# Reading an antibody interface on a HicA-family toxin

The target is a HicA-family toxin from a Patescibacteria organism, the toxin half of a type II toxin-antitoxin system. The binder is an antibody Fv, a heavy-chain and a light-chain variable domain.

Target sequence: MGTHCSERELIKKLKRLGFDGPESGGNHKLMNRDGKKVSLPHANGHHDIAVKLLFKILKEGGVTKEEWRGT

Starting binder, heavy chain then light chain: VH: EVQLQQSGAELVRAGSSVKMSCKASGYTGKYVGDNWVKQRPGQGLEWIGYIRPYSGNTKYNEKFKGKTTLTVDKSSSTAYMQLRSLTSEDSAVYFCARGGPIGYGRVMAYWGQGTTLTVSS VL: DIQMTQTTSSLSASLGDRVTISCRASQDVDDGLNWYQQKPDGTVSLLIYYASNLHSGVPSRFSGSGSGTDYSLTISNLEQEDIATYFCQQSWSRPYTFGGGTKLEIK

Backbone model:
Amino acid sequence: MGTHCSERELIKKLKRLGFDGPESGGNHKLMNRDGKKVSLPHANGHHDIAVKLLFKILKEGGVTKEEWRGT
Amino acid sequence: EVQLQQSGAELVRAGSSVKMSCKASGYTGKYVGDNWVKQRPGQGLEWIGYIRPYSGNTKYNEKFKGKTTLTVDKSSSTAYMQLRSLTSEDSAVYFCARGGPIGYGRVMAYWGQGTTLTVSS
Amino acid sequence: DIQMTQTTSSLSASLGDRVTISCRASQDVDDGLNWYQQKPDGTVSLLIYYASNLHSGVPSRFSGSGSGTDYSLTISNLEQEDIATYFCQQSWSRPYTFGGGTKLEIK
């Protein structure tokens, strides 16, 4: 995965890292791992997510850059 | 390498409860959780639920939620499954299965040998 | 719940053959499709995870393919030890459901 990520790829990789979801969480879909949550940003234009935003939300979900890149 | 050793075969009376065990050895590192799977003769495989080792958080197949309790003893690396209010429908082989390393998600990478449960009337 | 269908319940093949076992999901499981082998003694083991990834220690004659709702397990150069029942299983959405299995016999 390069410096950007589609929502679809984010969901796939989070599931491979042990997250459950996606589930409704008000205005955003949520992925959940042992109490840590990732809120899926609503992105226009094919749901691409810029790398800065991606790593901010991964950090909140307890996912390191190393885990994300290939563990 | 993870090895999962399950408790021995059980013959129990309808209406009673049973608790079976699944002891892990070999690998002591991080893993996603322990799953339980039911196999009735000629019926294939059914996922019962899983339990996460540190938090104790469980997720159950709704079909089994009132029937089954999953627990874990972290100090002995042993997972347990208790089945209650047994009927003949509970006669089956029960497998424990552990998630794999990072990247496997909920995939059941390592399996125990199975515990045969026979419920008599 | 996502239903997993293996329309072929049993098949026979010869040593050295190439066989393909099919699995269909009732909805898109986005490569969250896994294959397990159950030997006649009841032993279950993982073969393929996330549609096409070979689990550690599994012979390379096993491969997985497919996407969306349609998936396949291919076994090339069949060996005697491949006598087993093969189950697909989706890990995309709880409850994680299995196909009915395909029993492989070698004539």

Binder residues are numbered sequentially along each chain, not by an antibody scheme. Nothing here was measured in a laboratory: the structures are modelled, and each effect on binding is called from a structure prediction model's own rating of the interface.

The site on the target mixes charges. Its R8, K12, K15 and R16 form a basic stretch, while D20, E23 and D34 are acidic. In the starting model, light-chain D28 and D30 pair with target R8, and light-chain D31 pairs with K12. Light-chain Y50 lies against R16 and W92 against K15. Heavy-chain R52 and R106 reach D20, with R52 also pairing with D34. Heavy-chain G103, Y104 and G105 meet target R16 backbone to backbone.

Each round below tests mutations on the best design so far, called the reference.

## Heavy-chain I102P/G103P

How does the heavy-chain I102P/G103P variant bind the target compared with the reference? It is predicted to bind more tightly, and both prolines carry forward. I102 only grazes target L17, E67 and T71, whereas P102 sits firmly against L17. G103 gives up its backbone hydrogen bond with R16, and P103 rests on G70 and T71 instead. Heavy-chain R106 loses its salt bridge with D20 and ends up beside the like-charged K15. The added nonpolar contact may outweigh these losses, though the pair cannot be split.

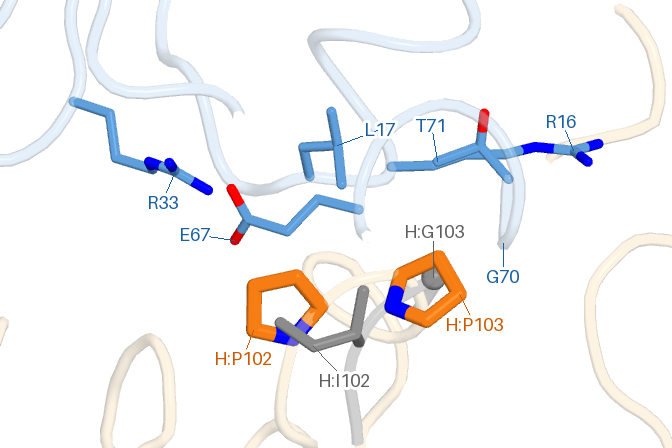
Heavy-chain I102P/G103P near target R16, L17, G70 and T71, with the old side chains in gray, the new ones in orange and the target's residues in blue. Only one of the repeated predictions is pictured each time, with dashes for its possible hydrogen bonds; the text follows the consensus of the predictions, so the two can differ.

## Heavy-chain P103N

Could heavy-chain P103N cost the binder some of its grip on the target? Yes, the predicted grip loosens, so P103 stays. The proline rests on target G70 and T71; the asparagine makes only slight contact with R16 and G70. Neighboring P102 also comes away from L17, and heavy-chain K59 from D20. A polar side chain probably suits this nonpolar contact less well than proline's ring.

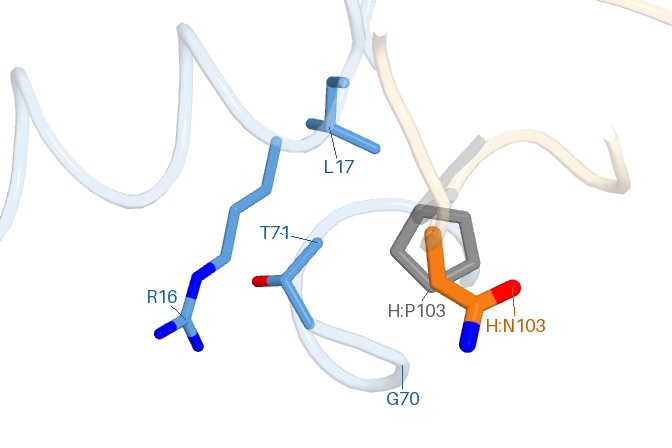
Heavy-chain P103N near target R16, L17, G70 and T71.

## Heavy-chain G105K with light-chain Y50N

Is the effect of heavy-chain G105K with light-chain Y50N on interface affinity enhancing, neutral or detrimental? Detrimental, by prediction, and the reference is unchanged. Before the mutations, G105 shares a backbone hydrogen bond with target R16, and light-chain Y50 covers R16 with its ring. The model places neither replacement with confidence, so new contacts cannot be read. Losing the aromatic surface over R16 is one plausible cost, but the two mutations are not separated.

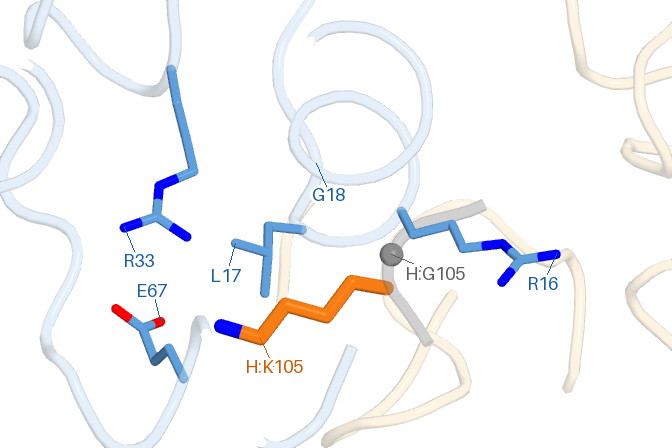
Heavy-chain G105K near target R16, L17, G18, R33 and E67.

## Light-chain D30S/D31L

When compared with the reference, does the light-chain D30S/D31L version have improved binding to the target? No, predicted binding declines sharply, and both aspartates stay. In the reference each forms a salt bridge with target K12. Neither serine nor leucine is placed reliably. Removing two negative charges at once beside a basic patch is a likely reason for the size of the drop, though their shares are unknown.

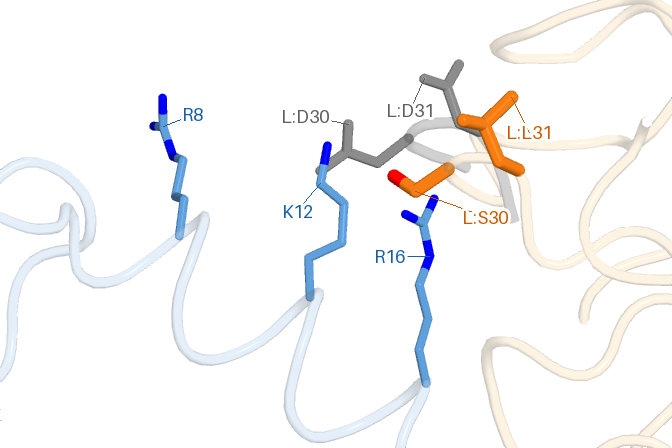
Light-chain D30S/D31L near target R8, K12 and R16.

## Heavy-chain G105P

Is heavy-chain G105P likely to be harmful to binding? Yes, the prediction is that it is harmful, and G105 is kept. The glycine's backbone hydrogen bond with target R16 disappears, while the proline gains contact with L17. Around it, P102 leaves L17, P103 leaves T71 and K59 leaves D20. The new nonpolar contact apparently does not repay what is lost.

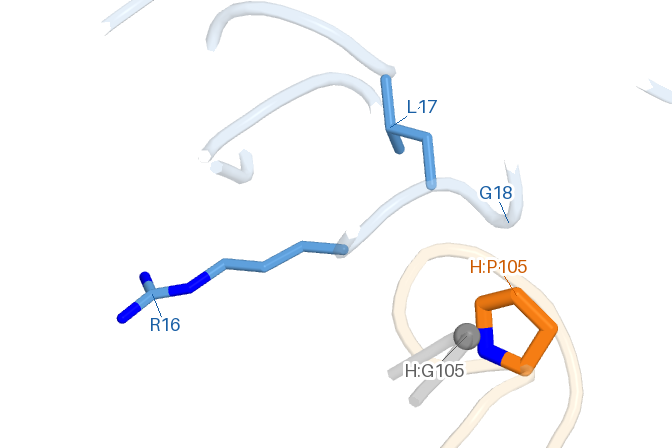
Heavy-chain G105P near target R16, L17 and G18.

## Heavy-chain Y104R/R106S

Is binding to the target diminished in the heavy-chain Y104R/R106S variant? No, it is predicted to be about the same, and the reference stands. At 104, both tyrosine and arginine make only slight contact with target R16. At 106, the arginine side chain hydrogen-bonds to the backbone of K15 and F19 while sitting near K15's like charge; serine keeps only the bond to K15's backbone. Relief from that like charge may offset the lost bond.

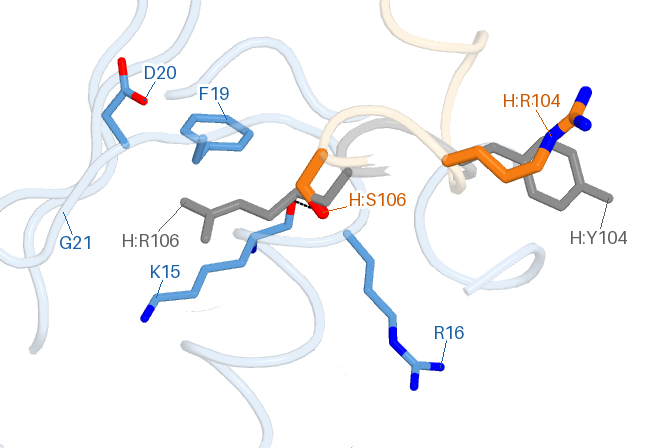
Heavy-chain Y104R/R106S near target K15, R16, F19, D20 and G21.

## Heavy-chain P102R with light-chain D31S

How does the variant with heavy-chain P102R and light-chain D31S bind compared with the reference? More weakly, according to the prediction, so neither mutation is kept. P102 lies against target L17, and light-chain D31 forms a salt bridge with K12. Neither new side chain has a dependable position. Arginine's charge is a poorer match for nonpolar L17, and serine cannot replace aspartate's charge; either or both could contribute.

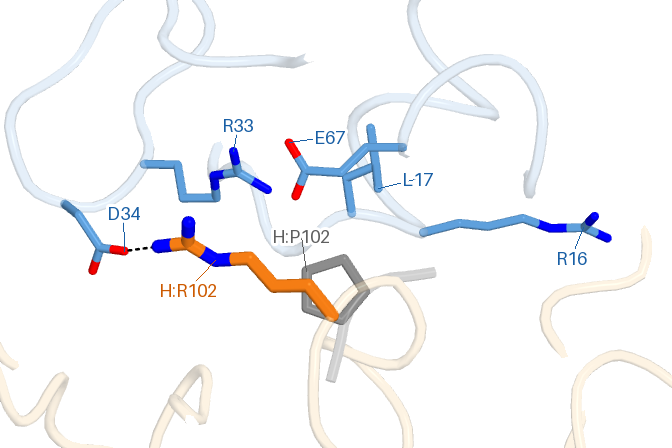
Heavy-chain P102R near target R16, L17, R33, D34 and E67.

## Light-chain G32F

Could light-chain G32F cost the binder some of its grip on the target? No, the predicted grip tightens, and F32 joins the reference. G32 has no lasting contact with the target, while F32 lies across K12, K15 and R16. Heavy-chain P103 also gains contact with R16, although R106 loses its hydrogen bond to the backbone of K15. The aromatic ring probably helps by covering the long basic side chains, where glycine offers almost no surface.

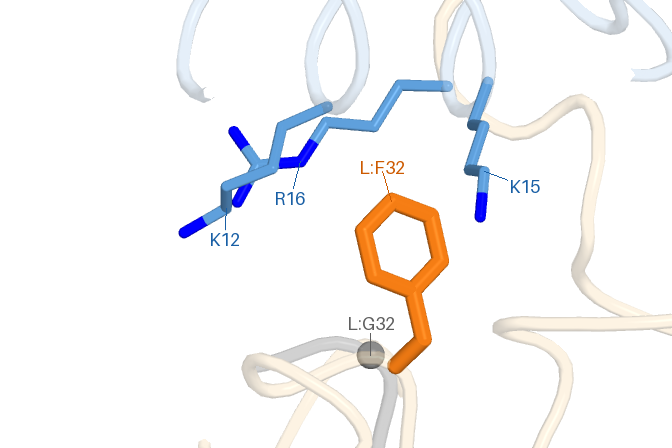
Light-chain G32F near target K12, K15 and R16.

## Heavy-chain Y104T with light-chain Y50W

Is the effect of heavy-chain Y104T with light-chain Y50W enhancing, neutral or detrimental? Neutral, by prediction, with the reference unchanged. Y104's backbone hydrogen bond with target R16 gives way to a slight touch from T104. Light-chain W50 still covers R16, as Y50 does. Heavy-chain Y54 and S55 gain backbone hydrogen bonds to D34, while P103 leaves R16 and light-chain W92 leaves K12. Tryptophan likely serves at 50 because it preserves an aromatic surface.

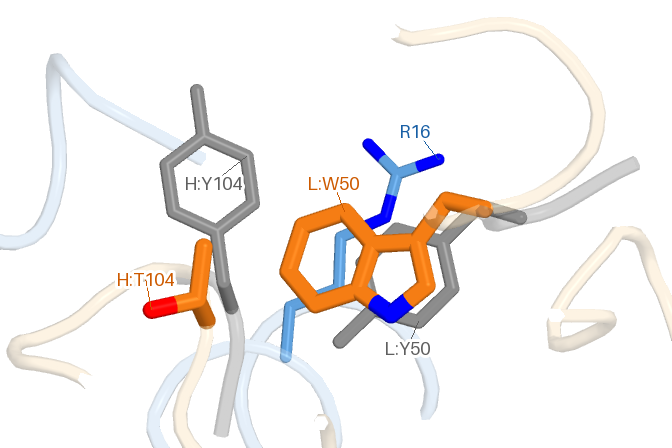
Heavy-chain Y104T and light-chain Y50W near target R16.

## Heavy-chain Y50E/Y104L

When compared with the reference, does the heavy-chain Y50E/Y104L version have improved binding to the target? No, predicted binding is on a par, and the reference remains. Y50 gives up a hydrogen bond to target D20, and E50 finds no stable partner. L104 touches R16 only lightly, without the tyrosine's backbone bond. Meanwhile R106 regains a salt bridge with D20, which may compensate for the lost contacts.

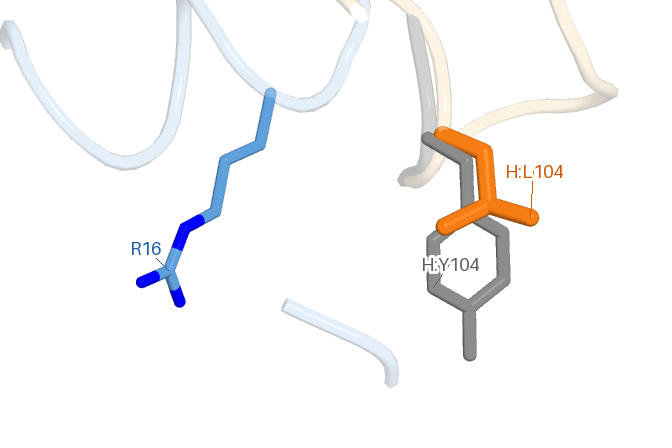
Heavy-chain Y104L near target R16.

## Heavy-chain Y54F with light-chain D30Y

Is the combination of heavy-chain Y54F and light-chain D30Y likely to be harmful to binding? No, it is predicted to be beneficial, and both mutations carry forward. Heavy-chain position 54 has no stable target contact before or after. At light-chain 30, aspartate's salt bridges with target R8 and K12 are replaced by tyrosine's contact with R8. Heavy-chain Y31 now meets R33 and D34, and R52 shifts its salt bridge from D20 to D34. Tyrosine's larger surface may make up for the lost charge, but the gain belongs to the pair.

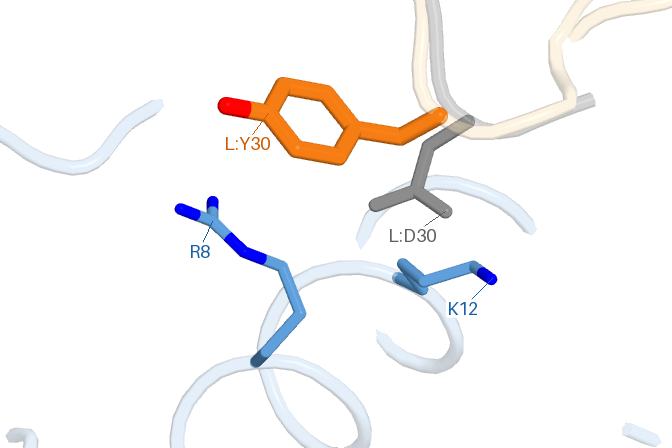
Light-chain D30Y near target R8 and K12.

## Heavy-chain N57P

Is binding to the target diminished in the heavy-chain N57P variant? Yes, by prediction, so N57 stays. The asparagine hydrogen-bonds to target D34 and lies against it; the proline makes no lasting contact. The S55 side chain gains a hydrogen bond to D34's backbone, evidently too little to compensate. Proline's nonpolar ring cannot replace asparagine's polar side chain here, a likely source of the loss.

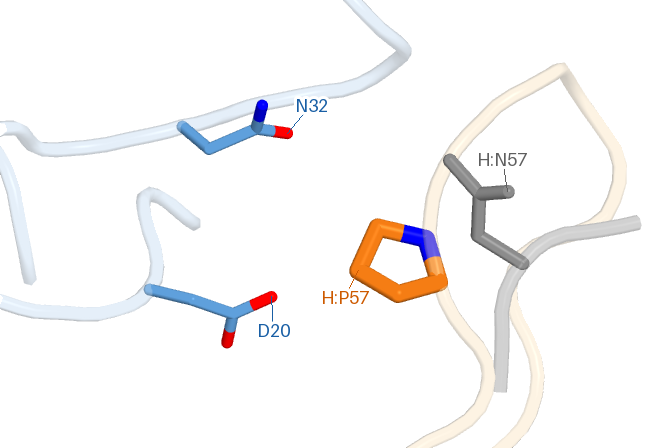
Heavy-chain N57P near target D20 and N32, with the old binder laid onto the new pose.

## Heavy-chain S55F with light-chain F32L

How does the variant with heavy-chain S55F and light-chain F32L bind compared with the reference? Far more weakly, in the model's prediction, and both original residues stay. S55 hydrogen-bonds to target D34; F55 merely lies against it. Light-chain F32 spans K12, K15 and R16, but L32 reaches only K15. Heavy-chain P103 gains contacts with R16, G70 and T71, yet these do not rescue the design. Losing a polar group at one site and an aromatic ring at the other may both matter.

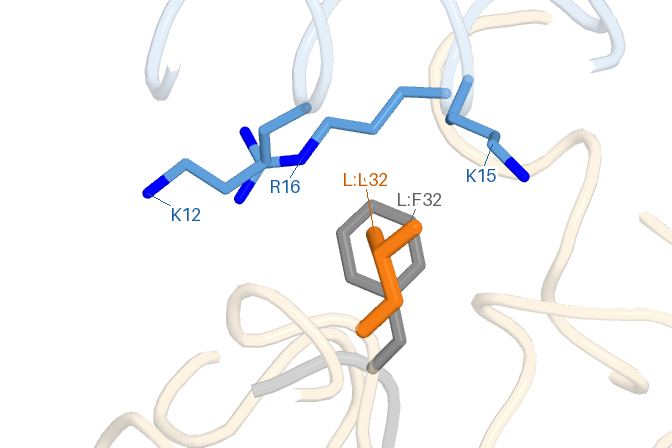
Light-chain F32L near target K12, K15 and R16.

## Light-chain F32W/Y50S

Could light-chain F32W/Y50S cost the binder some of its grip on the target? Yes, the predicted grip loosens greatly, and the reference holds. F32 covers target K12, K15 and R16, with Y50 beside it on R16. Neither W32 nor S50 is placed confidently. Serine is too small to replace tyrosine's aromatic surface, a probable part of the loss; how much W32 adds is unclear.

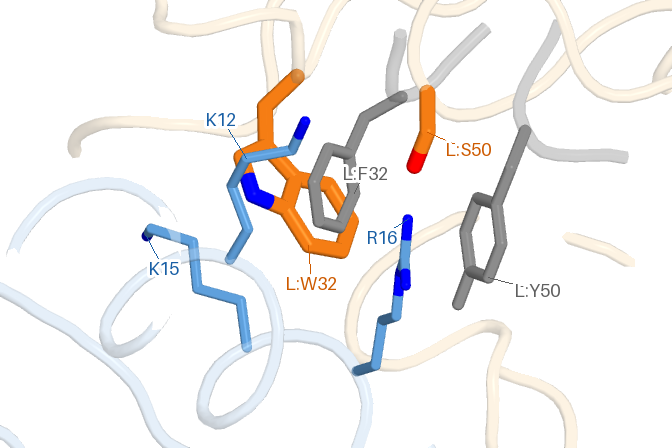
Light-chain F32W/Y50S near target K12, K15 and R16.

## Heavy-chain K30P with light-chain S93N

Is the effect of heavy-chain K30P with light-chain S93N enhancing, neutral or detrimental? Neutral, by prediction, so neither is adopted. Heavy-chain K30 has no stable contact, and P30 only brushes target D34. Light-chain N93 gains a hydrogen bond to K15 that S93 lacks, and heavy-chain P103 gains contact with G70 and T71. The contacts do not explain why these additions bring no predicted benefit.

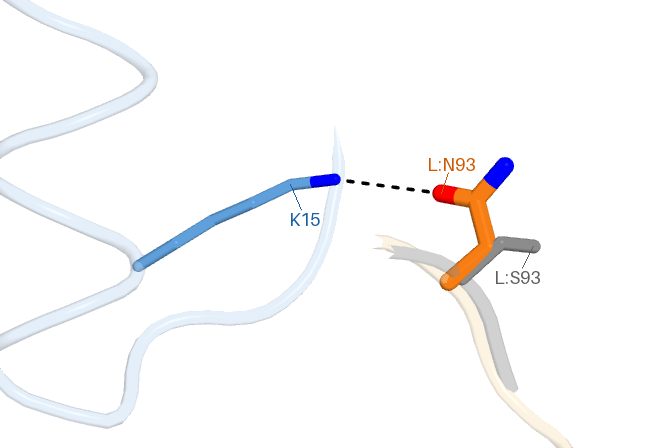
Light-chain S93N near target K15.

## The overall best design

The best design carries heavy-chain Y54F, I102P and G103P with light-chain D30Y and G32F. Its predicted binding is far better than the starting design's, though the model is only moderately confident in the interface.

Final binder, heavy chain then light chain: VH: EVQLQQSGAELVRAGSSVKMSCKASGYTGKYVGDNWVKQRPGQGLEWIGYIRPFSGNTKYNEKFKGKTTLTVDKSSSTAYMQLRSLTSEDSAVYFCARGGPPPYGRVMAYWGQGTTLTVSS VL: DIQMTQTTSSLSASLGDRVTISCRASQDVYDFLNWYQQKPDGTVSLLIYYASNLHSGVPSRFSGSGSGTDYSLTISNLEQEDIATYFCQQSWSRPYTFGGGTKLEIK

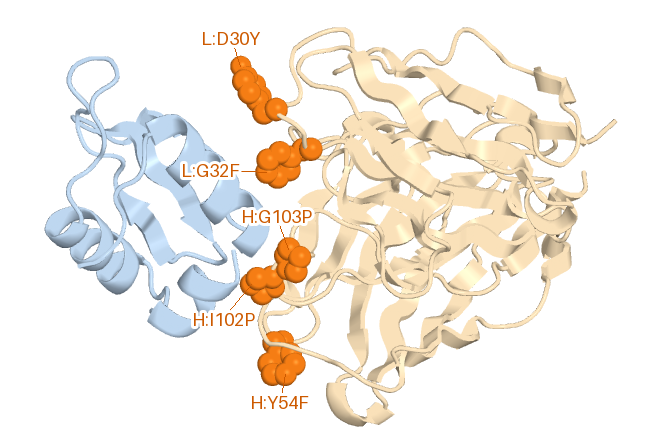
The whole final complex, with the target in pale blue, the binder in pale orange and the side chains that differ from the start as orange spheres.

## What this target wants from a binder

The predictions favor aromatic light-chain side chains over the target's basic stretch. F32 is the clearest case: it beats glycine on its own, while leucine and tryptophan appear only in losing pairs. At light-chain 50, tyrosine or tryptophan looks suitable; asparagine and serine each appear in a losing pair. Y30 fits against R8, though its benefit is tied to Y54F. Keeping D31 is prudent, since both of its replacements sit in losing pairs.

On the heavy chain, the acidic D20 and D34 favor polar or positively charged partners. N57 is supported directly by the loss with proline, and S55 less directly by a losing pair. R52 and K59 form salt bridges in the final model, but neither was varied.

Near L17 and G70, the predictions favor compact, nonpolar prolines at 102 and 103, with asparagine at 103 a clear step down. G105 is best left as glycine: proline there loses the backbone bond with R16 and weakens predicted binding. Position 104 seems tolerant, though it was only ever changed alongside another residue.

The main things to avoid are stripping negative charge from light-chain 30 and 31 together, replacing the aromatic residues over R16 with small polar ones, and giving up the polar contacts with D34.